# Substitutions in an antibody Fv modelled against a cellobiose-specific IIA component

The target is the cellobiose-specific IIA component of a bacterial phosphotransferase system, which couples sugar uptake to phosphorylation. The site is a largely helical surface of mixed charged, polar and hydrophobic residues.

Target sequence: MEEENYTVAFQLITSAGTARSSALMAIEAAREFDFVGAENNMKEASEAICEAHRIQTEMLQQEAAGKPIVLNIILVHAQDHLTMAIETTKNAEEFIHIYKMLKKVTDKLGIENIVED

Starting Fv: VH: DVQLQESGPSLVKPSQTLSLTCSVTGDSDTFGFWSWIRKFPGNRLEYMGYVFNPYYGYYNPSLKSRISITRDTSKNQYYLDLNSVTTEDTATYYCANWGFDYWGQGTLVTVSA VL: DIVLTQSPATLSVTPGNSVSLSCRASQSVSSHLHWYQQKSHESPRLLIKAASVLESGIPSRFSGSGSGTDFTLSINSVETEDFGMYFCQQDYSKLPTFGGGTKLEIK

Here is the predicted structure of the unmutated complex.
Amino acid sequence: MEEENYTVAFQLITSAGTARSSALMAIEAAREFDFVGAENNMKEASEAICEAHRIQTEMLQQEAAGKPIVLNIILVHAQDHLTMAIETTKNAEEFIHIYKMLKKVTDKLGIENIVED
Amino acid sequence: DVQLQESGPSLVKPSQTLSLTCSVTGDSDTFGFWSWIRKFPGNRLEYMGYVFNPYYGYYNPSLKSRISITRDTSKNQYYLDLNSVTTEDTATYYCANWGFDYWGQGTLVTVSA
Amino acid sequence: DIVLTQSPATLSVTPGNSVSLSCRASQSVSSHLHWYQQKSHESPRLLIKAASVLESGIPSRFSGSGSGTDFTLSINSVETEDFGMYFCQQDYSKLPTFGGGTKLEIK
Repeated sequence: MEEENYTVAFQLITSAGTARSSALMAIEAAREFDFVGAENNMKEASEAICEAHRIQTEMLQQEAAGKPIVLNIILVHAQDHLTMAIETTKNAEEFIHIYKMLKKVTDKLGIENIVED
Repeated sequence: DVQLQESGPSLVKPSQTLSLTCSVTGDSDTFGFWSWIRKFPGNRLEYMGYVFNPYYGYYNPSLKSRISITRDTSKNQYYLDLNSVTTEDTATYYCANWGFDYWGQGTLVTVSA
Repeated sequence: DIVLTQSPATLSVTPGNSVSLSCRASQSVSSHLHWYQQKSHESPRLLIKAASVLESGIPSRFSGSGSGTDFTLSINSVETEDFGMYFCQQDYSKLPTFGGGTKLEIK
């Protein structure tokens, strides 16, 4: 019972982490003007956020059951991860827009890629 | 402290497109899953779909060929377009947030000739 | 689609008495079942989330129970402000669905 509660909280953290990682990978893809890759990573990030929401609903039942204080701290931490993942995905959307605009500019100027190592 | 307000026409002719706007105000996170729900005469509620971002959303399969839900985050506005309406689309239309703890006041749309 | 069947369709009660409203799902929704109140000319109001978690600001006379396919909303000592429609809603599947509602009215 206690192990199941910790498992649900860690599943939420993992799903939120997947969403954040995918959002960051979308930015990386867009930086290289790989907008198909960026789009696919944004879809994966969005799916992981949706999954985290489903997991969060399961956790609400555990909170109502009067869970231990340690588990409540882990649940608060899990919520923070979900918030960070949502915000990272929002920022990735803006970065993709910026890189698409940059691609149009570099195409018009005949420059292939202005971001150098 | 989020407020949602639906706007759009109250009367639409059959075969036309129903277009509604949800305006979101308050000191809320403007990022999230935003849904459209409708309530038919006789109190039946139907979930229509949501938009999360330009890459991800979901539509009720029964409406999939006719529905579009989009957003403009710079205006904090969310849009419903329902094509080829019939009198069976007469309903009160609501927008709501993730978790359905914030609802708009609803707007009645009548479809008639 | 997951069909939610609410019973009774109408429930008449004298204020001060307690009532229970039933919601049955056509297949398991685990704890992904939520309860809403809708009064005349108002928007739906979330009462109970995840089968049993009372929403902030909702009076403690409301409670929810159940898991899987059978769910109950209980109102202990009904007050005059409680009359109206009550809906259950599931979001276990990708397509959320609502029950047909129970009308709570004064006896």

Numbering runs sequentially along each chain. Initially, heavy-chain loops cover the target around S46, C50, H53 and E93, while the light chain lies along R54 to A64. All structures and outcomes described here come from computation, not measurement.

## Heavy-chain N to I at position 53, light-chain S to Y at position 30

This candidate scores far below the starting design, which remains the current lead. N53 in CDR-H2 hydrogen-bonds to target S46, as an isoleucine side chain cannot, while S30 in CDR-L1 only grazes target E58. The variant cannot be placed reliably, and either substitution could be responsible.

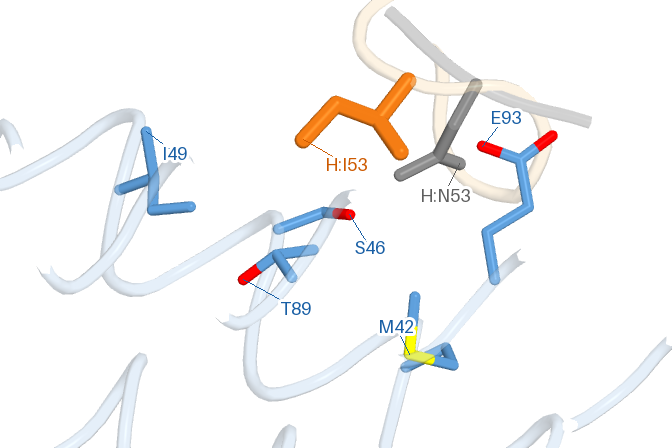
Heavy-chain N to I at position 53 near target S46 and I49, with the old side chain gray, the new one orange and target residues blue. Only one of the repeated predictions is pictured each time, with dashes for its possible hydrogen bonds; the description keeps to bonds found in a majority of the models.

## Light-chain K to R at position 94

Predicted binding is essentially unchanged, and the substitution is not kept. Neither basic side chain holds a steady target contact from this CDR-L3 position.

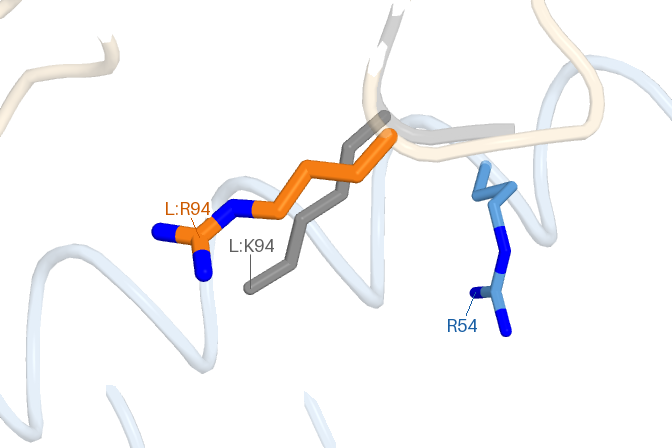
Light-chain K to R at position 94, with target R54.

## Heavy-chain W to E at position 98

This CDR-H3 substitution is predicted to strengthen binding, and the candidate becomes the current lead. Like tryptophan, glutamate packs against target H53 and hydrogen-bonds to it, but a carboxylate may suit the imidazole better.

The pose also shifts, which complicates that inference. Heavy-chain F52 gains target C50, while heavy-chain F33 leaves target I49, heavy-chain R71 loses its salt bridge to target E93, and light-chain S31 leaves target Q61.

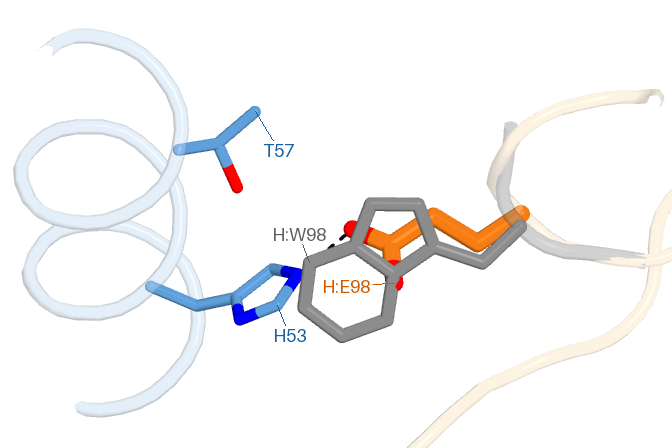
Heavy-chain W to E at position 98 near target H53 and T57, with the old binder laid onto the new pose.

## Heavy-chain Y to T at position 55

The result is a large predicted loss, and tyrosine stays. From CDR-H2, its ring lies against target E39, M42 and E93. Threonine yields no trustworthy pose, plausibly because it is too short to cover that patch.

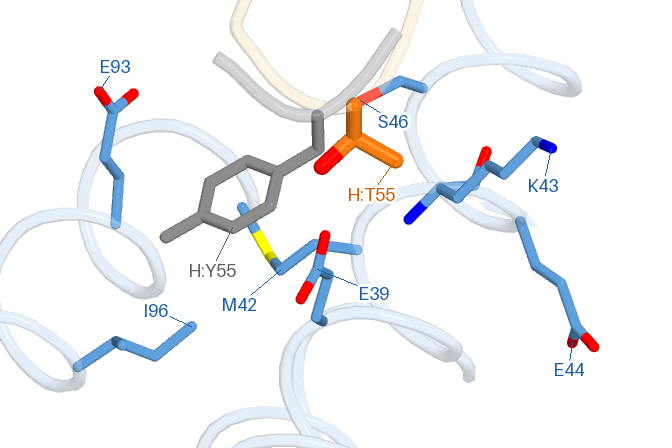
Heavy-chain Y to T at position 55, laid onto the earlier pose near target E39, M42 and E93.

## Heavy-chain P to I at position 54 and Y to H at position 56

Together these CDR-H2 substitutions are predicted to be very harmful and are discarded. P54 rests on target E93, and Y56 spans target S46, E47 and C50. Lost proline rigidity or a smaller, more polar ring could matter, but no dependable pose emerges to distinguish them.

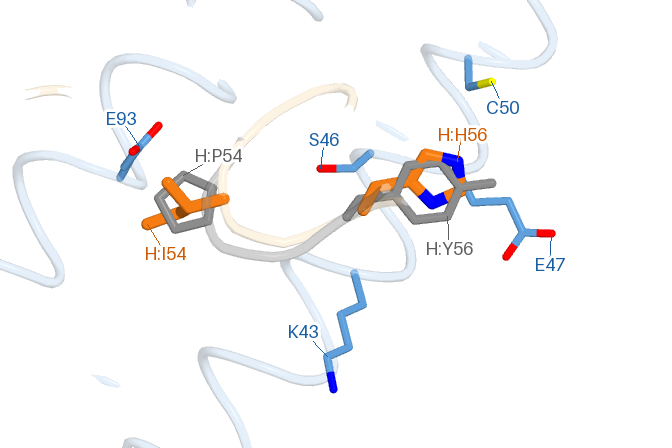
Heavy-chain P to I at position 54 and Y to H at position 56, near target S46, E47, C50 and E93.

## Heavy-chain F to T at position 52 and P to L at position 54

The candidate falls far below the current lead and is dropped. F52 covers target S46, I49 and C50, a largely nonpolar patch that threonine would probably fill poorly. However, the proline against target E93 also changes, and the variant's placement is uncertain.

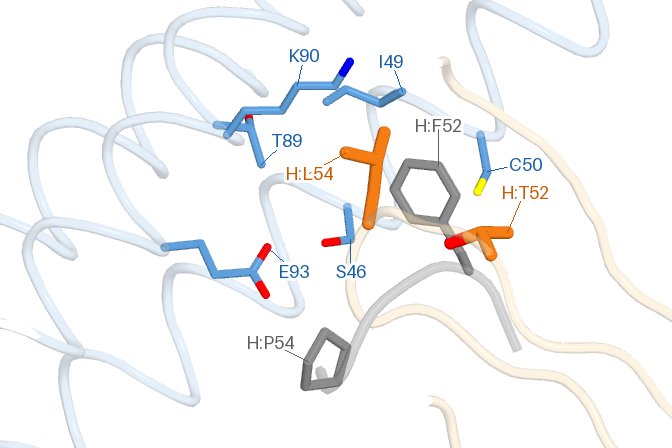
Heavy-chain F to T at position 52 and P to L at position 54, laid onto the earlier pose near target I49, C50 and E93.

## Heavy-chain F to N at position 52 and Y to L at position 55

Predicted binding is much weaker, so neither substitution is retained. CDR-H2 loses the rings that cover target I49 and M42, and no reliable complex is modelled. Reduced packing is a likely cause, although each position's share is unknown.

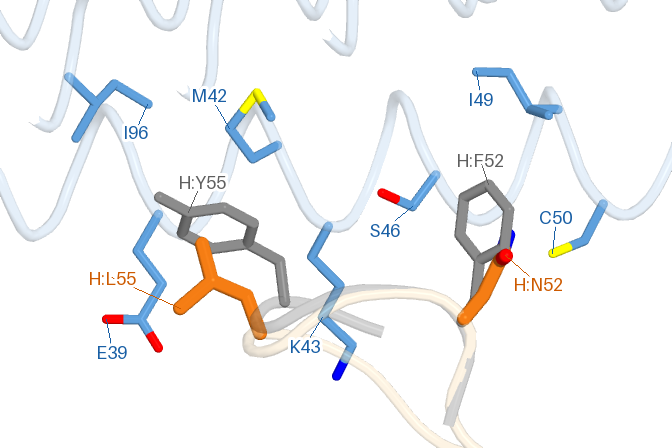
Heavy-chain F to N at position 52 and Y to L at position 55, laid onto the earlier pose near target M42, I49 and C50.

## Heavy-chain P to K at position 54, light-chain S to V at position 31

The pair brings a predicted gain and is carried forward. Lysine keeps proline's packing on target E93 and adds a salt bridge. In CDR-L1, valine reaches the methyl group of target A65, whereas serine had no steady partner. Light-chain D91 also gains a hydrogen bond to target Q61. Both charge pairing and nonpolar contact may contribute.

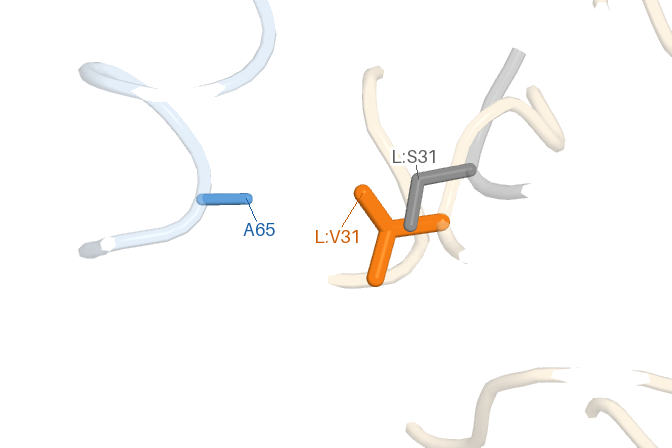
Light-chain S to V at position 31, with target A65.

## Heavy-chain K to V at position 54, light-chain D to K at position 91

These substitutions are predicted to weaken binding and are set aside. Valine gives up both the packing and the salt bridge with target E93. In CDR-L3, lysine merely brushes target Q61, to which aspartate was hydrogen-bonded. Heavy-chain N53 also loses its bond to target S46, and these polar losses apparently outweigh new packing of heavy-chain F52 on target H53.

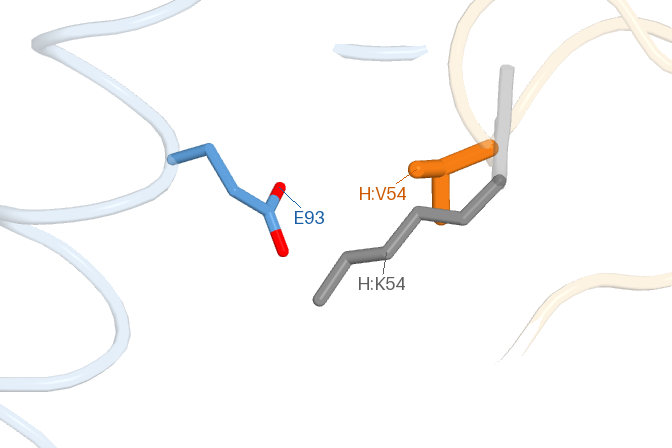
Heavy-chain K to V at position 54, with target E93.

## Light-chain P to T at position 96

This CDR-L3 substitution is predicted to be harmless but offers no gain, and it is not adopted. Neither residue engages the target steadily. Heavy-chain F33 loses contact with target C50 at no evident cost.

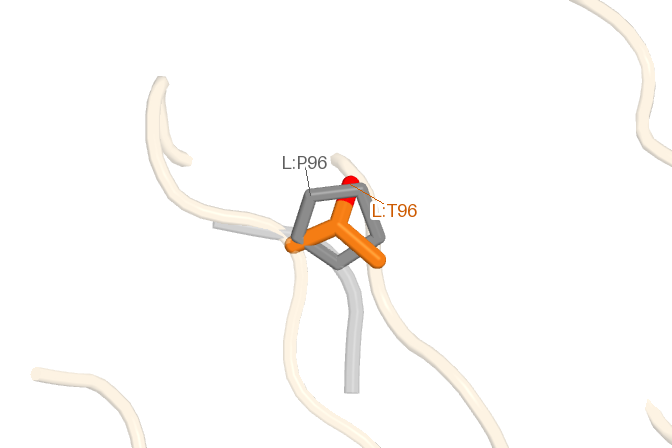
Light-chain P to T at position 96, with no target residue close enough to be drawn.

## Heavy-chain N to G at position 53

The predicted loss is large, and asparagine stays. Glycine removes the hydrogen bond to target S46 and may loosen CDR-H2. Elsewhere, heavy-chain F31 trades target H53 for T89 and K90, and light-chain D91 releases target Q61. With the earlier isoleucine candidate, this suggests that the amide helps position the interface.

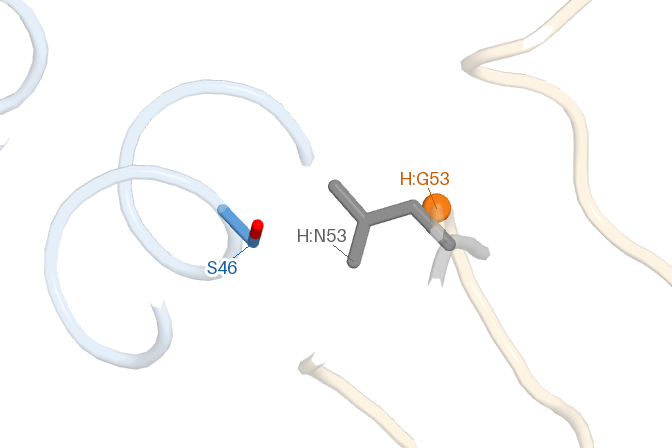
Heavy-chain N to G at position 53, with target S46.

## Heavy-chain Y to F at position 55 and Y to A at position 56

The candidate scores far below the current lead and is rejected. Position 55 keeps a ring, without its hydroxyl, where tyrosine meets target E39, M42, K43 and E93. Position 56 loses the ring that covers target S46, E47 and C50. That is the more drastic change, but with two substitutions and no credible pose, the cause stays open.

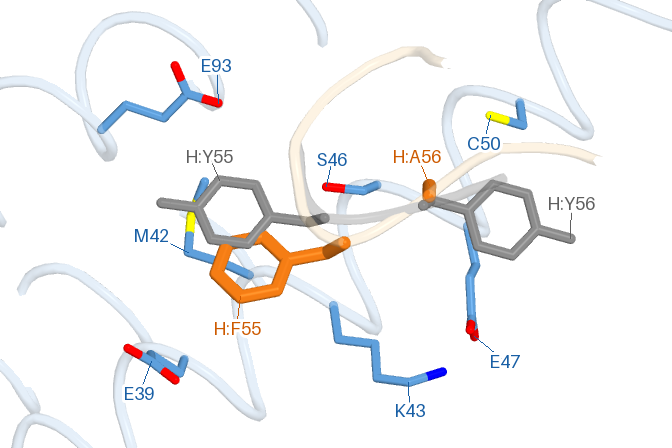
Heavy-chain Y to F at position 55 and Y to A at position 56, near target M42, K43, E47 and C50.

## Light-chain Y to K at position 92 and S to T at position 93

Predicted binding is stronger, and this candidate becomes the current lead. Neither original CDR-L3 residue touches the target consistently, nor does the new threonine, but lysine forms a salt bridge with target E58. Light-chain V31 also reaches target K67. The charge pair is a plausible explanation, though it is not tested alone.

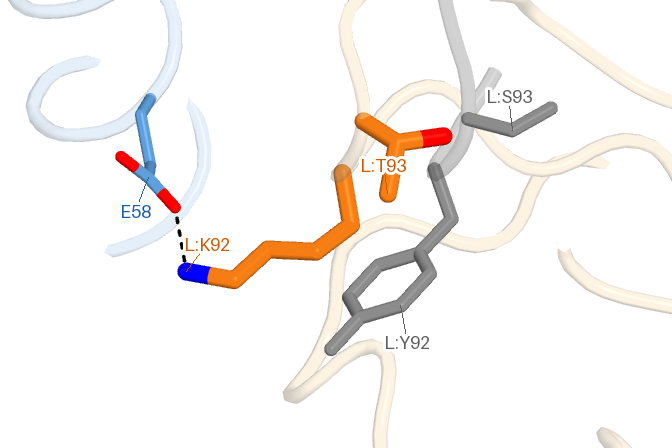
Light-chain Y to K at position 92 and S to T at position 93, with target E58.

## Heavy-chain F to P at position 33, light-chain H to M at position 32

This combination is predicted to be harmful and is not kept. In CDR-H1, proline loses phenylalanine's packing on target C50 and H53. In CDR-L1, methionine preserves packing on target E58 and Q61 but not histidine's hydrogen bond to Q61.

Heavy-chain F31 also leaves target I86, and light-chain D91 leaves target Q61. A new hydrogen bond from light-chain S67 to target K67 and a salt bridge from light-chain K94 to target E47 evidently do not compensate.

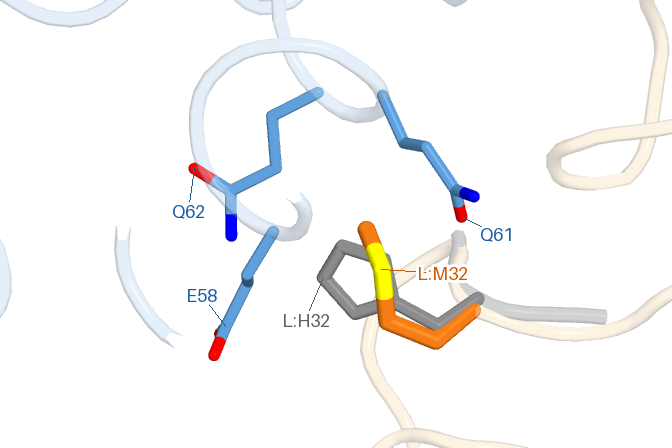
Light-chain H to M at position 32, with target E58, Q61 and Q62.

## Heavy-chain G to R at position 32, light-chain H to M at position 32

The predicted effect is neutral, and the current lead stands. Neither glycine nor arginine makes a lasting contact from CDR-H1. Methionine again packs on target E58 and Q61, the hydrogen bonds from light-chain positions 32 and 91 to Q61 disappear, and heavy-chain Y55 leaves target E93. Methionine thus seems tolerable, which points to the heavy-chain proline as the likelier cause of the preceding loss.

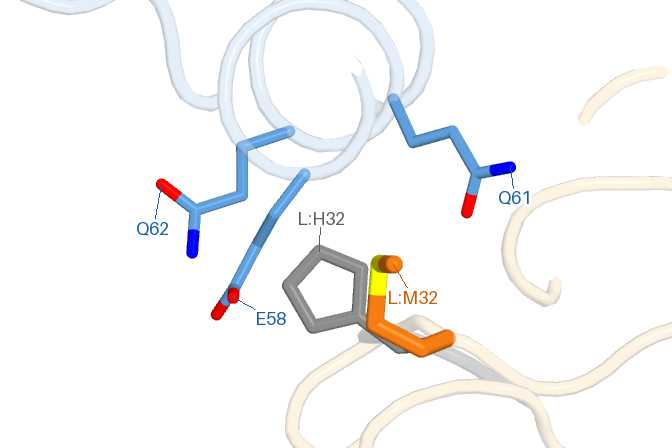
Light-chain H to M at position 32, shown with target E58, Q61 and Q62.

## The resulting design and what the target favors

The best design carries heavy-chain K54 and E98 with light-chain V31, K92 and T93. It scores far above the start, and its interface is predicted with confidence.

Final Fv: VH: DVQLQESGPSLVKPSQTLSLTCSVTGDSDTFGFWSWIRKFPGNRLEYMGYVFNKYYGYYNPSLKSRISITRDTSKNQYYLDLNSVTTEDTATYYCANEGFDYWGQGTLVTVSA VL: DIVLTQSPATLSVTPGNSVSLSCRASQSVSVHLHWYQQKSHESPRLLIKAASVLESGIPSRFSGSGSGTDFTLSINSVETEDFGMYFCQQDKTKLPTFGGGTKLEIK

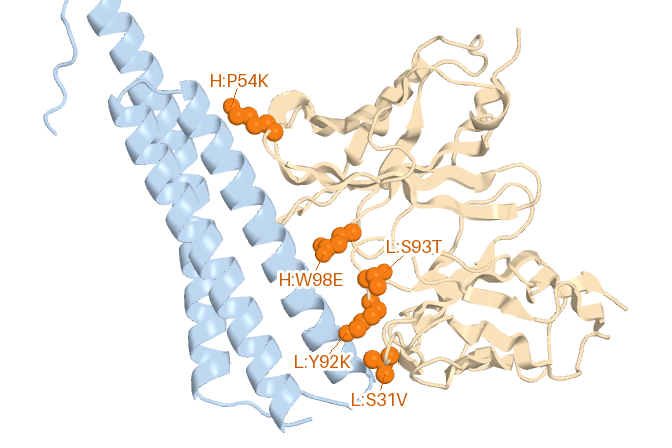
The final complex, with the target pale blue, the binder pale orange and side chains that differ from the start as orange spheres.

The predictions favor an aromatic heavy-chain core, with F33, F52, Y55 and Y56 covering the target helix from E39 to H53, and heavy-chain N53 bonded to target S46. Single substitutions support N53 and Y55 directly, while the other rings are tested only in pairs.

Around this core, the models prefer complementary polar groups: heavy-chain E98 at target H53, heavy-chain K54 at target E93 and light-chain K92 at target E58. Light-chain V31 supplies a small nonpolar contact at target A65. The lysines and valine each arrive with another substitution, so their individual value is inferred.

Hydrogen bonds to target Q61 appear dispensable, and the substitutions tried at light-chain positions 94 and 96 offer nothing. Above all, the predictions argue against shrinking the CDR-H2 rings or removing the asparagine among them.